# Side-chain replacements in a minibinder against a Blautia HU protein

The target is an HU family DNA-binding protein from Blautia, possibly a single domain of it: MQQDVIKFCCEATGQDGETVSSVANALLSYLCNEFEKGHSVDFGQDFGVFLVKRREQILPPGSPRTPKAPKYVVIFKAGSNLKRRLKKGVQDGTLL

The starting design is a 94-residue minibinder: GESRRYVREIDVSELEEAIEEVMRAARRIRPGERLQEVFFVTDEESGNTYTVVVTIEYNERTKEADVLIVVWSNNGGDDDDVVASSFESVEVDQ

The binder's strands and loops meet a stretch of target strands and the target loop running from Glu56 to Pro61. The site mixes charged residues, such as Asp42, Lys53, Arg55 and Lys77, with nonpolar ones, such as Leu51, Ile58 and Pro60.

All structures and binding changes here are predictions from a computational model, not measurements. Each mutant is built on, and compared with, the best design so far, called the reference. Replacements always refer to the binder.

## Beside the target's Ile58 and Lys77

The first replacement is T51N. Binder Thr51 rests against target Ile58 and hydrogen-bonds to its backbone. The mutant is a poorer predicted binder. Its pose is too uncertain to assign contacts, though an amide may fit this spot less well than a short side chain bearing a hydroxyl.

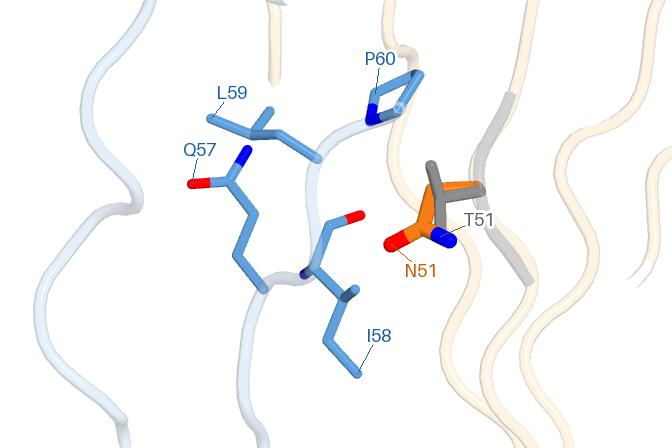
T51N laid onto the reference pose near target Gln57 to Pro60, with the old side chain gray, the new one orange and target residues blue. Here and below, any dashes link polar atoms that lie close in one sampled model; some don't hold up in repeat predictions, and the text doesn't count them.

T62W changes a loop threonine that only grazes target Lys77. It is predicted to be strongly beneficial and becomes part of the reference. Trp62 hydrogen-bonds to target Asp42 and lies against Gln45, Gly48, Val49, Lys77, Ala78 and Gly79, while binder Asp66 gains a salt bridge to Lys77. The broad indole probably covers a surface that threonine cannot reach, with its ring NH adding a polar anchor.

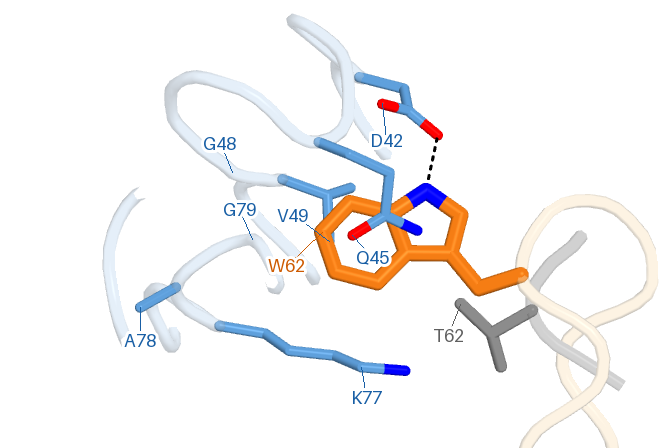
T62W with target Asp42, Gln45, Gly48, Val49 and Lys77 to Gly79.

The next mutant combines N59F, V70Q and S89Q. Asn59 lightly contacts target Leu51 and Lys77, Val70 brushes Arg55, and Ser89 leans on Lys77 with a hydrogen bond. The set is predicted to be neutral and is not kept. Phe59 settles against target Val49, Leu51 and Lys77, Gln70 remains marginal, and Gln89 touches Lys77 and bonds to the Ala78 backbone. Additional contact does not guarantee a gain.

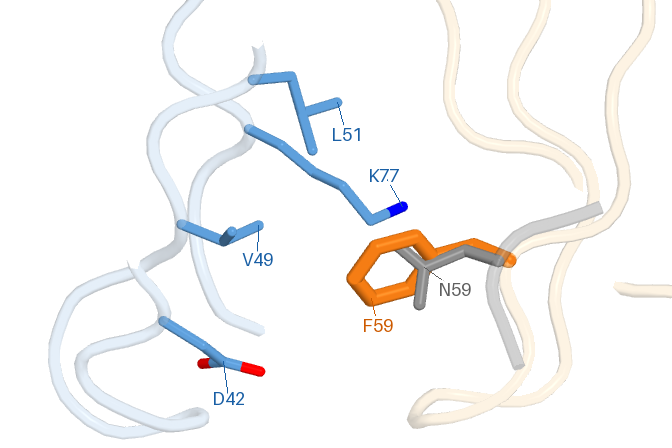
N59F with target Asp42, Val49, Leu51 and Lys77.

## Around the target's Asp42 and Glu56

T51S, R61K and W62T are tried together, altering the threonine at target Ile58, an arginine salt-bridged to target Asp42, and the newly added tryptophan. The result is a poorer predicted binder. Ser51 keeps only the backbone bond, Lys61 bonds to target Ser40 instead of Asp42, and Thr62 makes no lasting contact. Binder Asp66 also loses Lys77. Since T62W helps alone, its reversal is the likeliest cause.

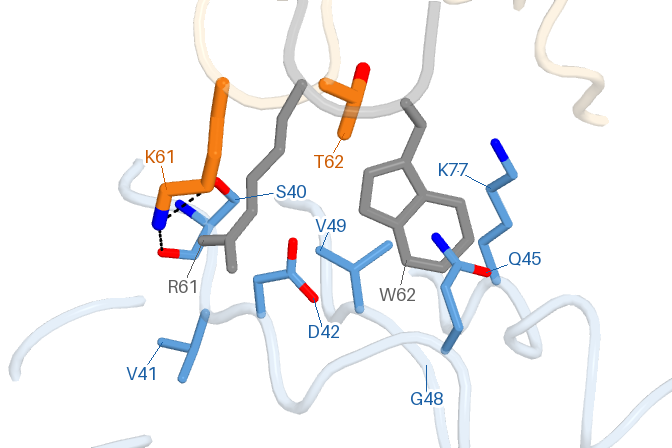
W62T and R61K with target Ser40 to Asp42, Gln45, Gly48, Val49 and Lys77.

Q36M, R61N and G77Y come next. In the reference, Gln36 skims target Glu56 and Ile58, Arg61 pairs with Asp42, and Gly77 skims Lys68. Predicted binding is essentially unchanged, so the reference stands. Met36 and Asn61 make only faint contact, and Tyr77 finds no regular partner. The binder's Arg61 salt bridge may be dispensable, although the other replacements could mask its loss.

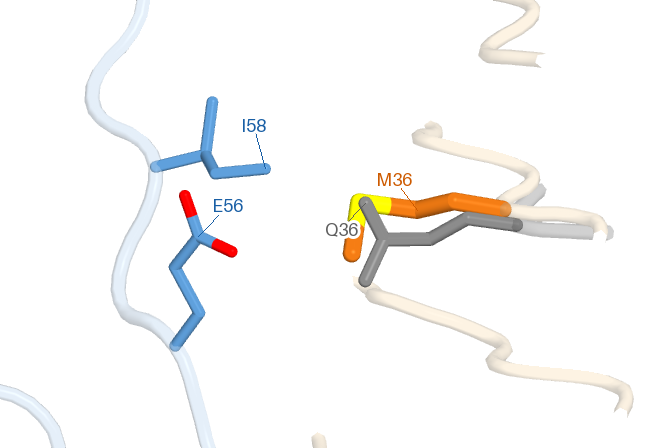
Q36M with target Glu56 and Ile58.

## Near the target's Lys77 and Pro60

N59D alters the asparagine lying loosely beside target Leu51 and Lys77. This replacement is predicted to be beneficial and is carried forward. Asp59 forms a salt bridge with Lys77. Elsewhere in the binder, Ser85 gains a hydrogen bond to target Arg55, Val82 eases away from it, and Ser89 loses its bond to Lys77. Aspartate adds charge at almost the same size, which seems to suit the lysine better than the ring in the Phe59 mutant.

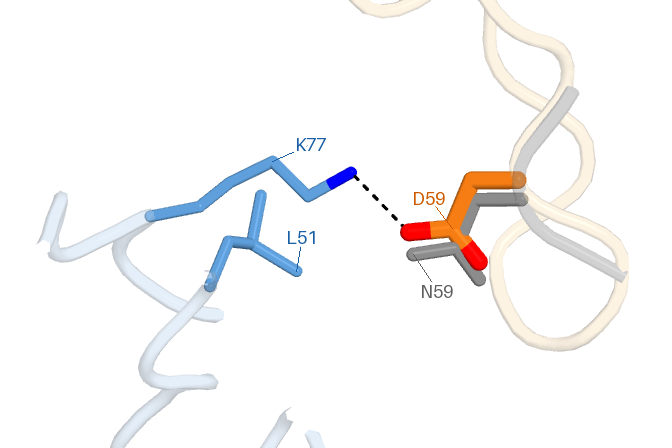
N59D with target Leu51 and Lys77.

R61F, E64H and N74D replace the arginine paired with target Asp42, a glutamate paired with Lys77, and an asparagine against Pro60. Together they are predicted to be strongly deleterious. Phe61 hardly reaches Asp42 and His64 disengages, while Asp74 keeps Pro60 and adds a backbone hydrogen bond with target Arg65. Binder Phe40 and Thr51 also let go of Ile58. Lost salt bridges and a loosened target loop could both contribute.

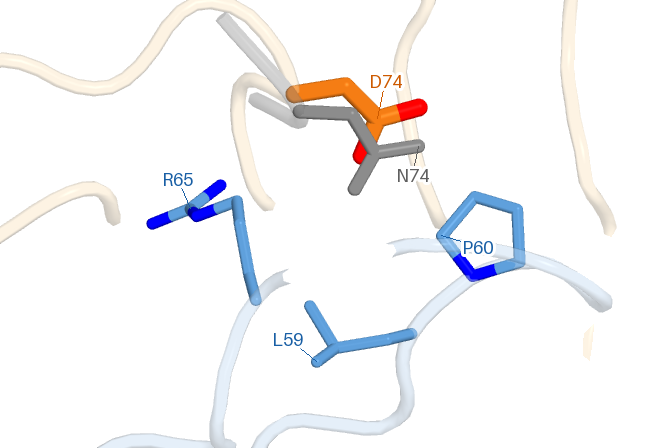
N74D with target Leu59, Pro60 and Arg65.

E64L changes the glutamate salt-bridged to target Lys77 on its own. The mutant is a poorer predicted binder. Leu64 has no consistent contact with the target. Neither histidine nor leucine engages from here, which suggests that the position contributes through its negative charge.

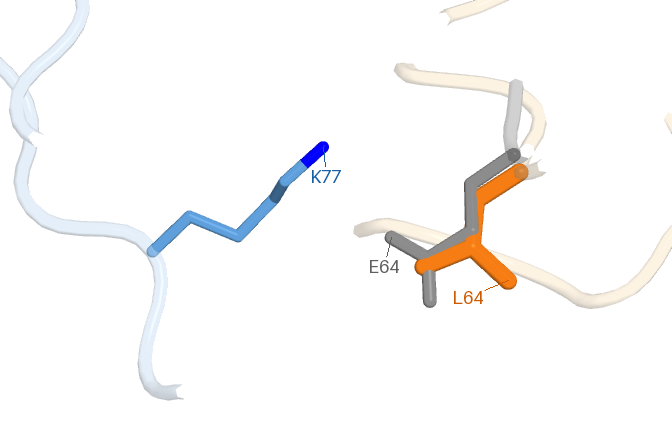
E64L with target Lys77.

## Opposite the target's Arg65 and Gln57

G76F puts a ring on a loop glycine that just reaches target Arg65. The predicted effect is neutral, and it is left behind. Phe76 is equally peripheral, apparently with little surface to cover. At target Arg55, contact from binder Val82 returns and the Ser85 bond disappears.

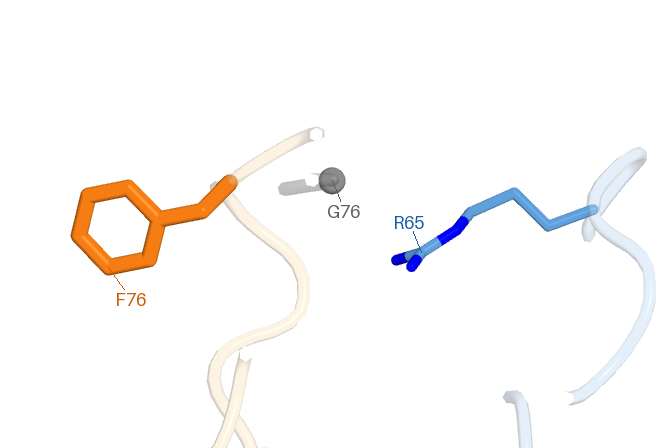
G76F with target Arg65.

Next door, N75Y replaces another residue at the fringe of target Arg65. It too is predicted to be neutral and is not retained. Tyr75 stays at the fringe, probably too far out to matter, and the same exchange occurs at Arg55.

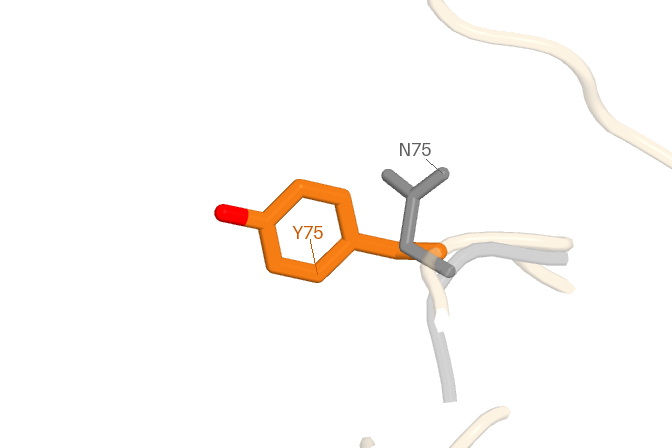
N75Y, with no target residue close enough to be drawn.

V70L, W72R and G77D form the next mutant. Val70 sits against target Arg55, Trp72 spans Arg55, Glu56 and Gln57 and bonds to the Glu56 backbone, and Gly77 brushes Arg65 and Lys68. This is a much poorer predicted binder. Leu70 keeps its contact and Asp77 remains peripheral, but Arg72 retains only Gln57, and binder Phe40 and Thr51 lose Ile58. Exchanging a flat ring for a positive charge near target Arg55 is a plausible cause, though it is not tested alone.

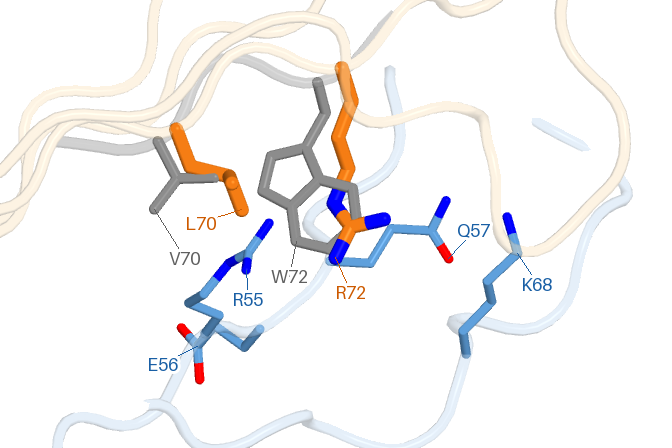
W72R and V70L with target Arg55, Glu56, Gln57 and Lys68.

## Along the target's Ile58 to Pro61

F40L shrinks a side chain that lies along target Ile58, Leu59, Pro60 and Pro61. The replacement is predicted to be deleterious. Leu40 reaches only the prolines, and binder Thr51 loses its hold on Ile58. Being nonpolar is apparently not enough, and the ring's breadth may keep this loop seated.

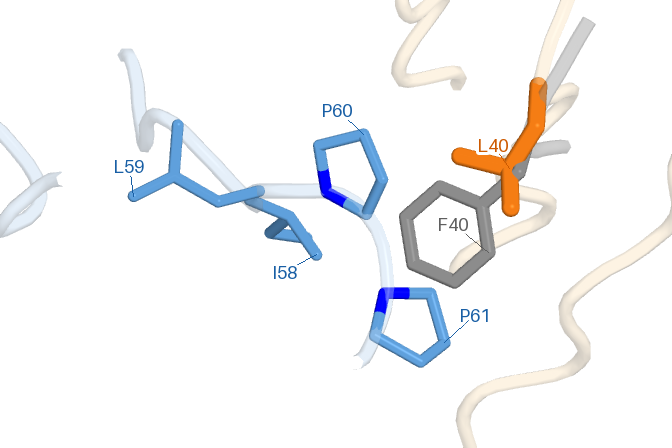
F40L with target Ile58 to Pro61.

F40T is combined with R61Y and D81Q. Besides the ring on that loop, these remove the arginine at target Asp42 and an aspartate that bonds to Gln57 and pairs with Arg65 and Lys68. The predicted effect is strongly deleterious. Thr40 only grazes Pro60, Tyr61 touches Asp42 without a salt bridge, and Gln81 scarcely reaches Lys68. Binder Thr51 and Trp72 also lose contacts, despite new ones from Val7, Asn74 and Asp80. The result agrees with F40L, but the lost charges may share responsibility.

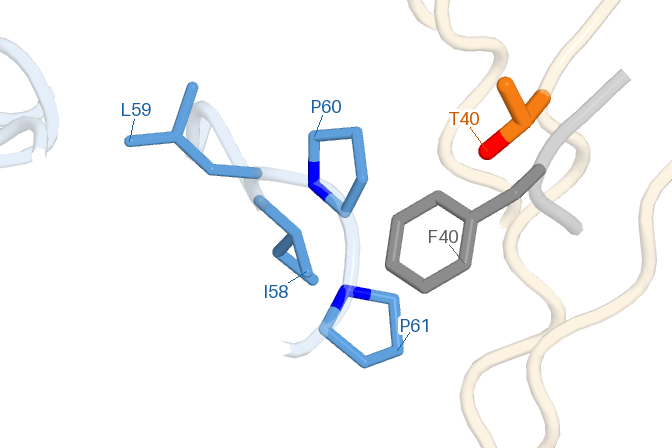
F40T with target Ile58 to Pro61.

V53H replaces a valine that rests on target Ile58. It is predicted to be neutral, leaving the reference as it is. His53 keeps Ile58 and adds a hydrogen bond to the target's Glu56 backbone. However, binder Trp72 loses its own bond to that backbone and Asp66 loses its salt bridge to target Lys53, so gains and losses may cancel.

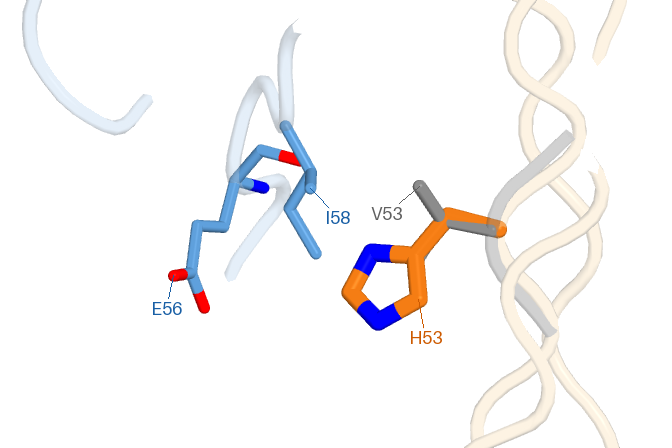
V53H with target Glu56 and Ile58.

R5Y changes an arginine that pairs with target Glu56 and lies against Ile58. A poorer predicted binder results. Tyr5 makes only slight contact with Ile58, although binder Ser89 gains contact with target Lys77. Arginine probably suits this spot because it offers both a long nonpolar stem and a charged tip.

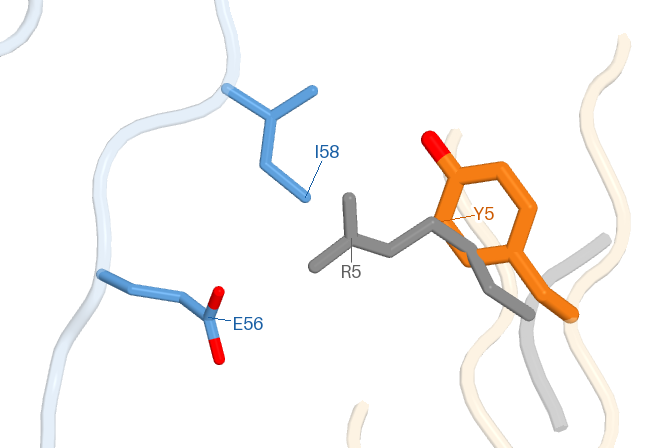
R5Y with target Glu56 and Ile58.

## Across the target's Lys53, Arg55 and Arg65

L68M alters a leucine in faint contact with target Lys53, Arg54 and Ile75. The prediction is neutral, and the replacement is not adopted. Met68 lies against Lys53, but binder Asp66 loses its salt bridge there and Trp72 loses its bond to the Glu56 backbone. This looks like another even trade.

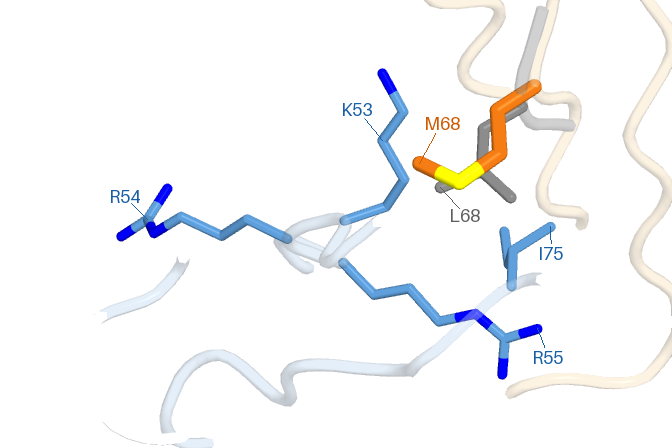
L68M with target Lys53, Arg54, Arg55 and Ile75.

T51S, V82L and S85E are made together. Thr51 touches and bonds to target Ile58, Val82 brushes Arg55, and Ser85 hydrogen-bonds to Arg55. The mutant is a better predicted binder and becomes the reference. Ser51 keeps the backbone bond, Leu82 lies against Arg55, and Glu85 forms a salt bridge with it. Engaging both the stem and the charge of that arginine may explain the gain, but no replacement can be credited individually.

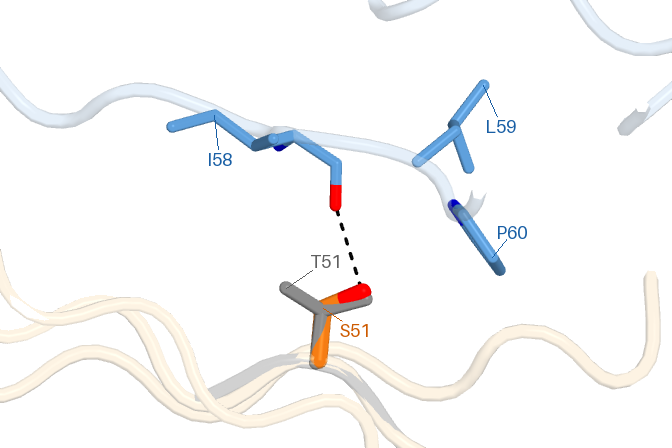
T51S with target Ile58, Leu59 and Pro60.

D66L replaces an aspartate that forms salt bridges with target Lys53 and Lys77. It is predicted to be strongly deleterious. Leu66 contacts target Leu51 and Lys77, and binder Ser89 also touches Lys77, but both bridges are gone. Earlier mutants tolerate losing the Lys53 bridge alone, so the cost probably comes from removing the charge between the two lysines altogether.

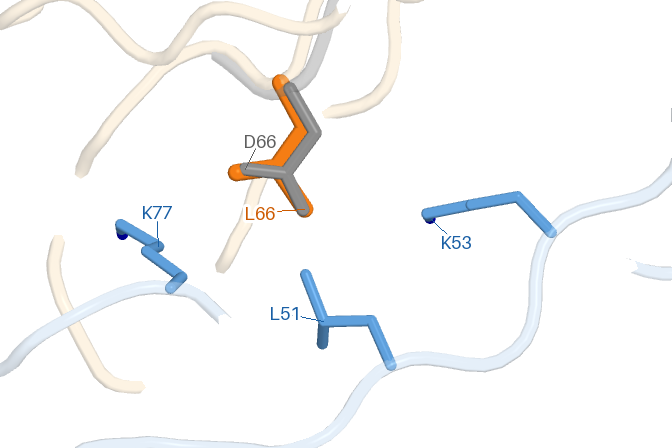
D66L with target Leu51, Lys53 and Lys77.

G76Y returns to the glycine at the edge of target Arg65. It is predicted to be neutral and is not kept. Tyr76 makes no persistent contact, and binder Arg34 comes close to the like-charged target Arg54. As with phenylalanine, the ring seems to have nothing to settle against.

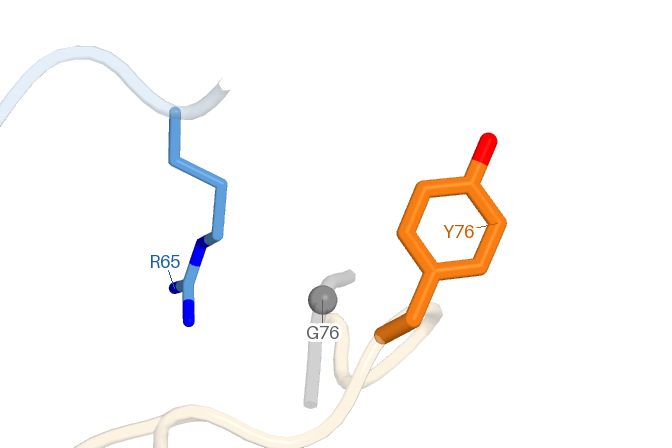
G76Y with target Arg65.

## What the target asks of a binder

The best design carries T51S, N59D, T62W, V82L and S85E. It is a much better predicted binder than the starting design, and its interface is modelled with confidence.

Its sequence is: GESRRYVREIDVSELEEAIEEVMRAARRIRPGERLQEVFFVTDEESGNTYSVVVTIEYDERWKEADVLIVVWSNNGGDDDDLVAESFESVEVDQ

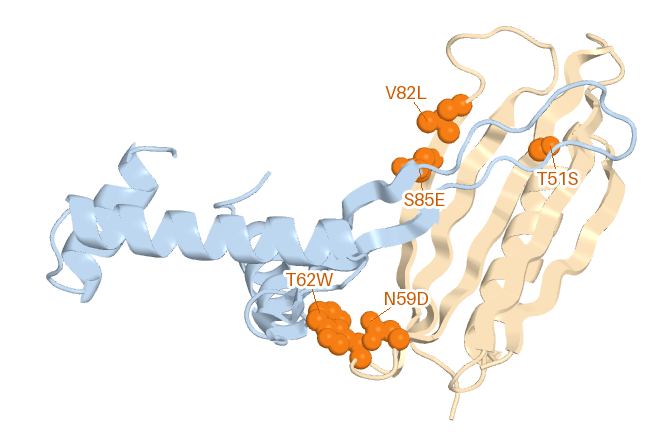
The final complex, with the target pale blue, the binder pale orange and the side chains that differ from the start as orange spheres.

The predictions favor broad aromatic side chains where the target offers surface to cover: binder Trp62 over the patch around target Gly48 and Val49, Phe40 along Ile58 to Pro61, and, on less direct evidence, Trp72 across Arg55 to Gln57. A small hydroxyl-bearing residue at binder position 51 preserves the bond to the Ile58 backbone.

They also favor matching the target's charges. Binder Asp59, Glu64 and Asp66 surround target Lys77, with Asp66 also reaching Lys53, while binder Arg5 meets target Glu56. Binder Glu85 and Leu82 at target Arg55, and Asp81 near Arg65, fit the pattern, though they are tested only in combinations.

The changes to avoid are nonpolar replacements at binder positions 64 and 66, tyrosine at 5, asparagine at 51, and smaller side chains at 40 and 62. Adding rings to the peripheral loop at binder positions 75 to 77 brings no predicted benefit.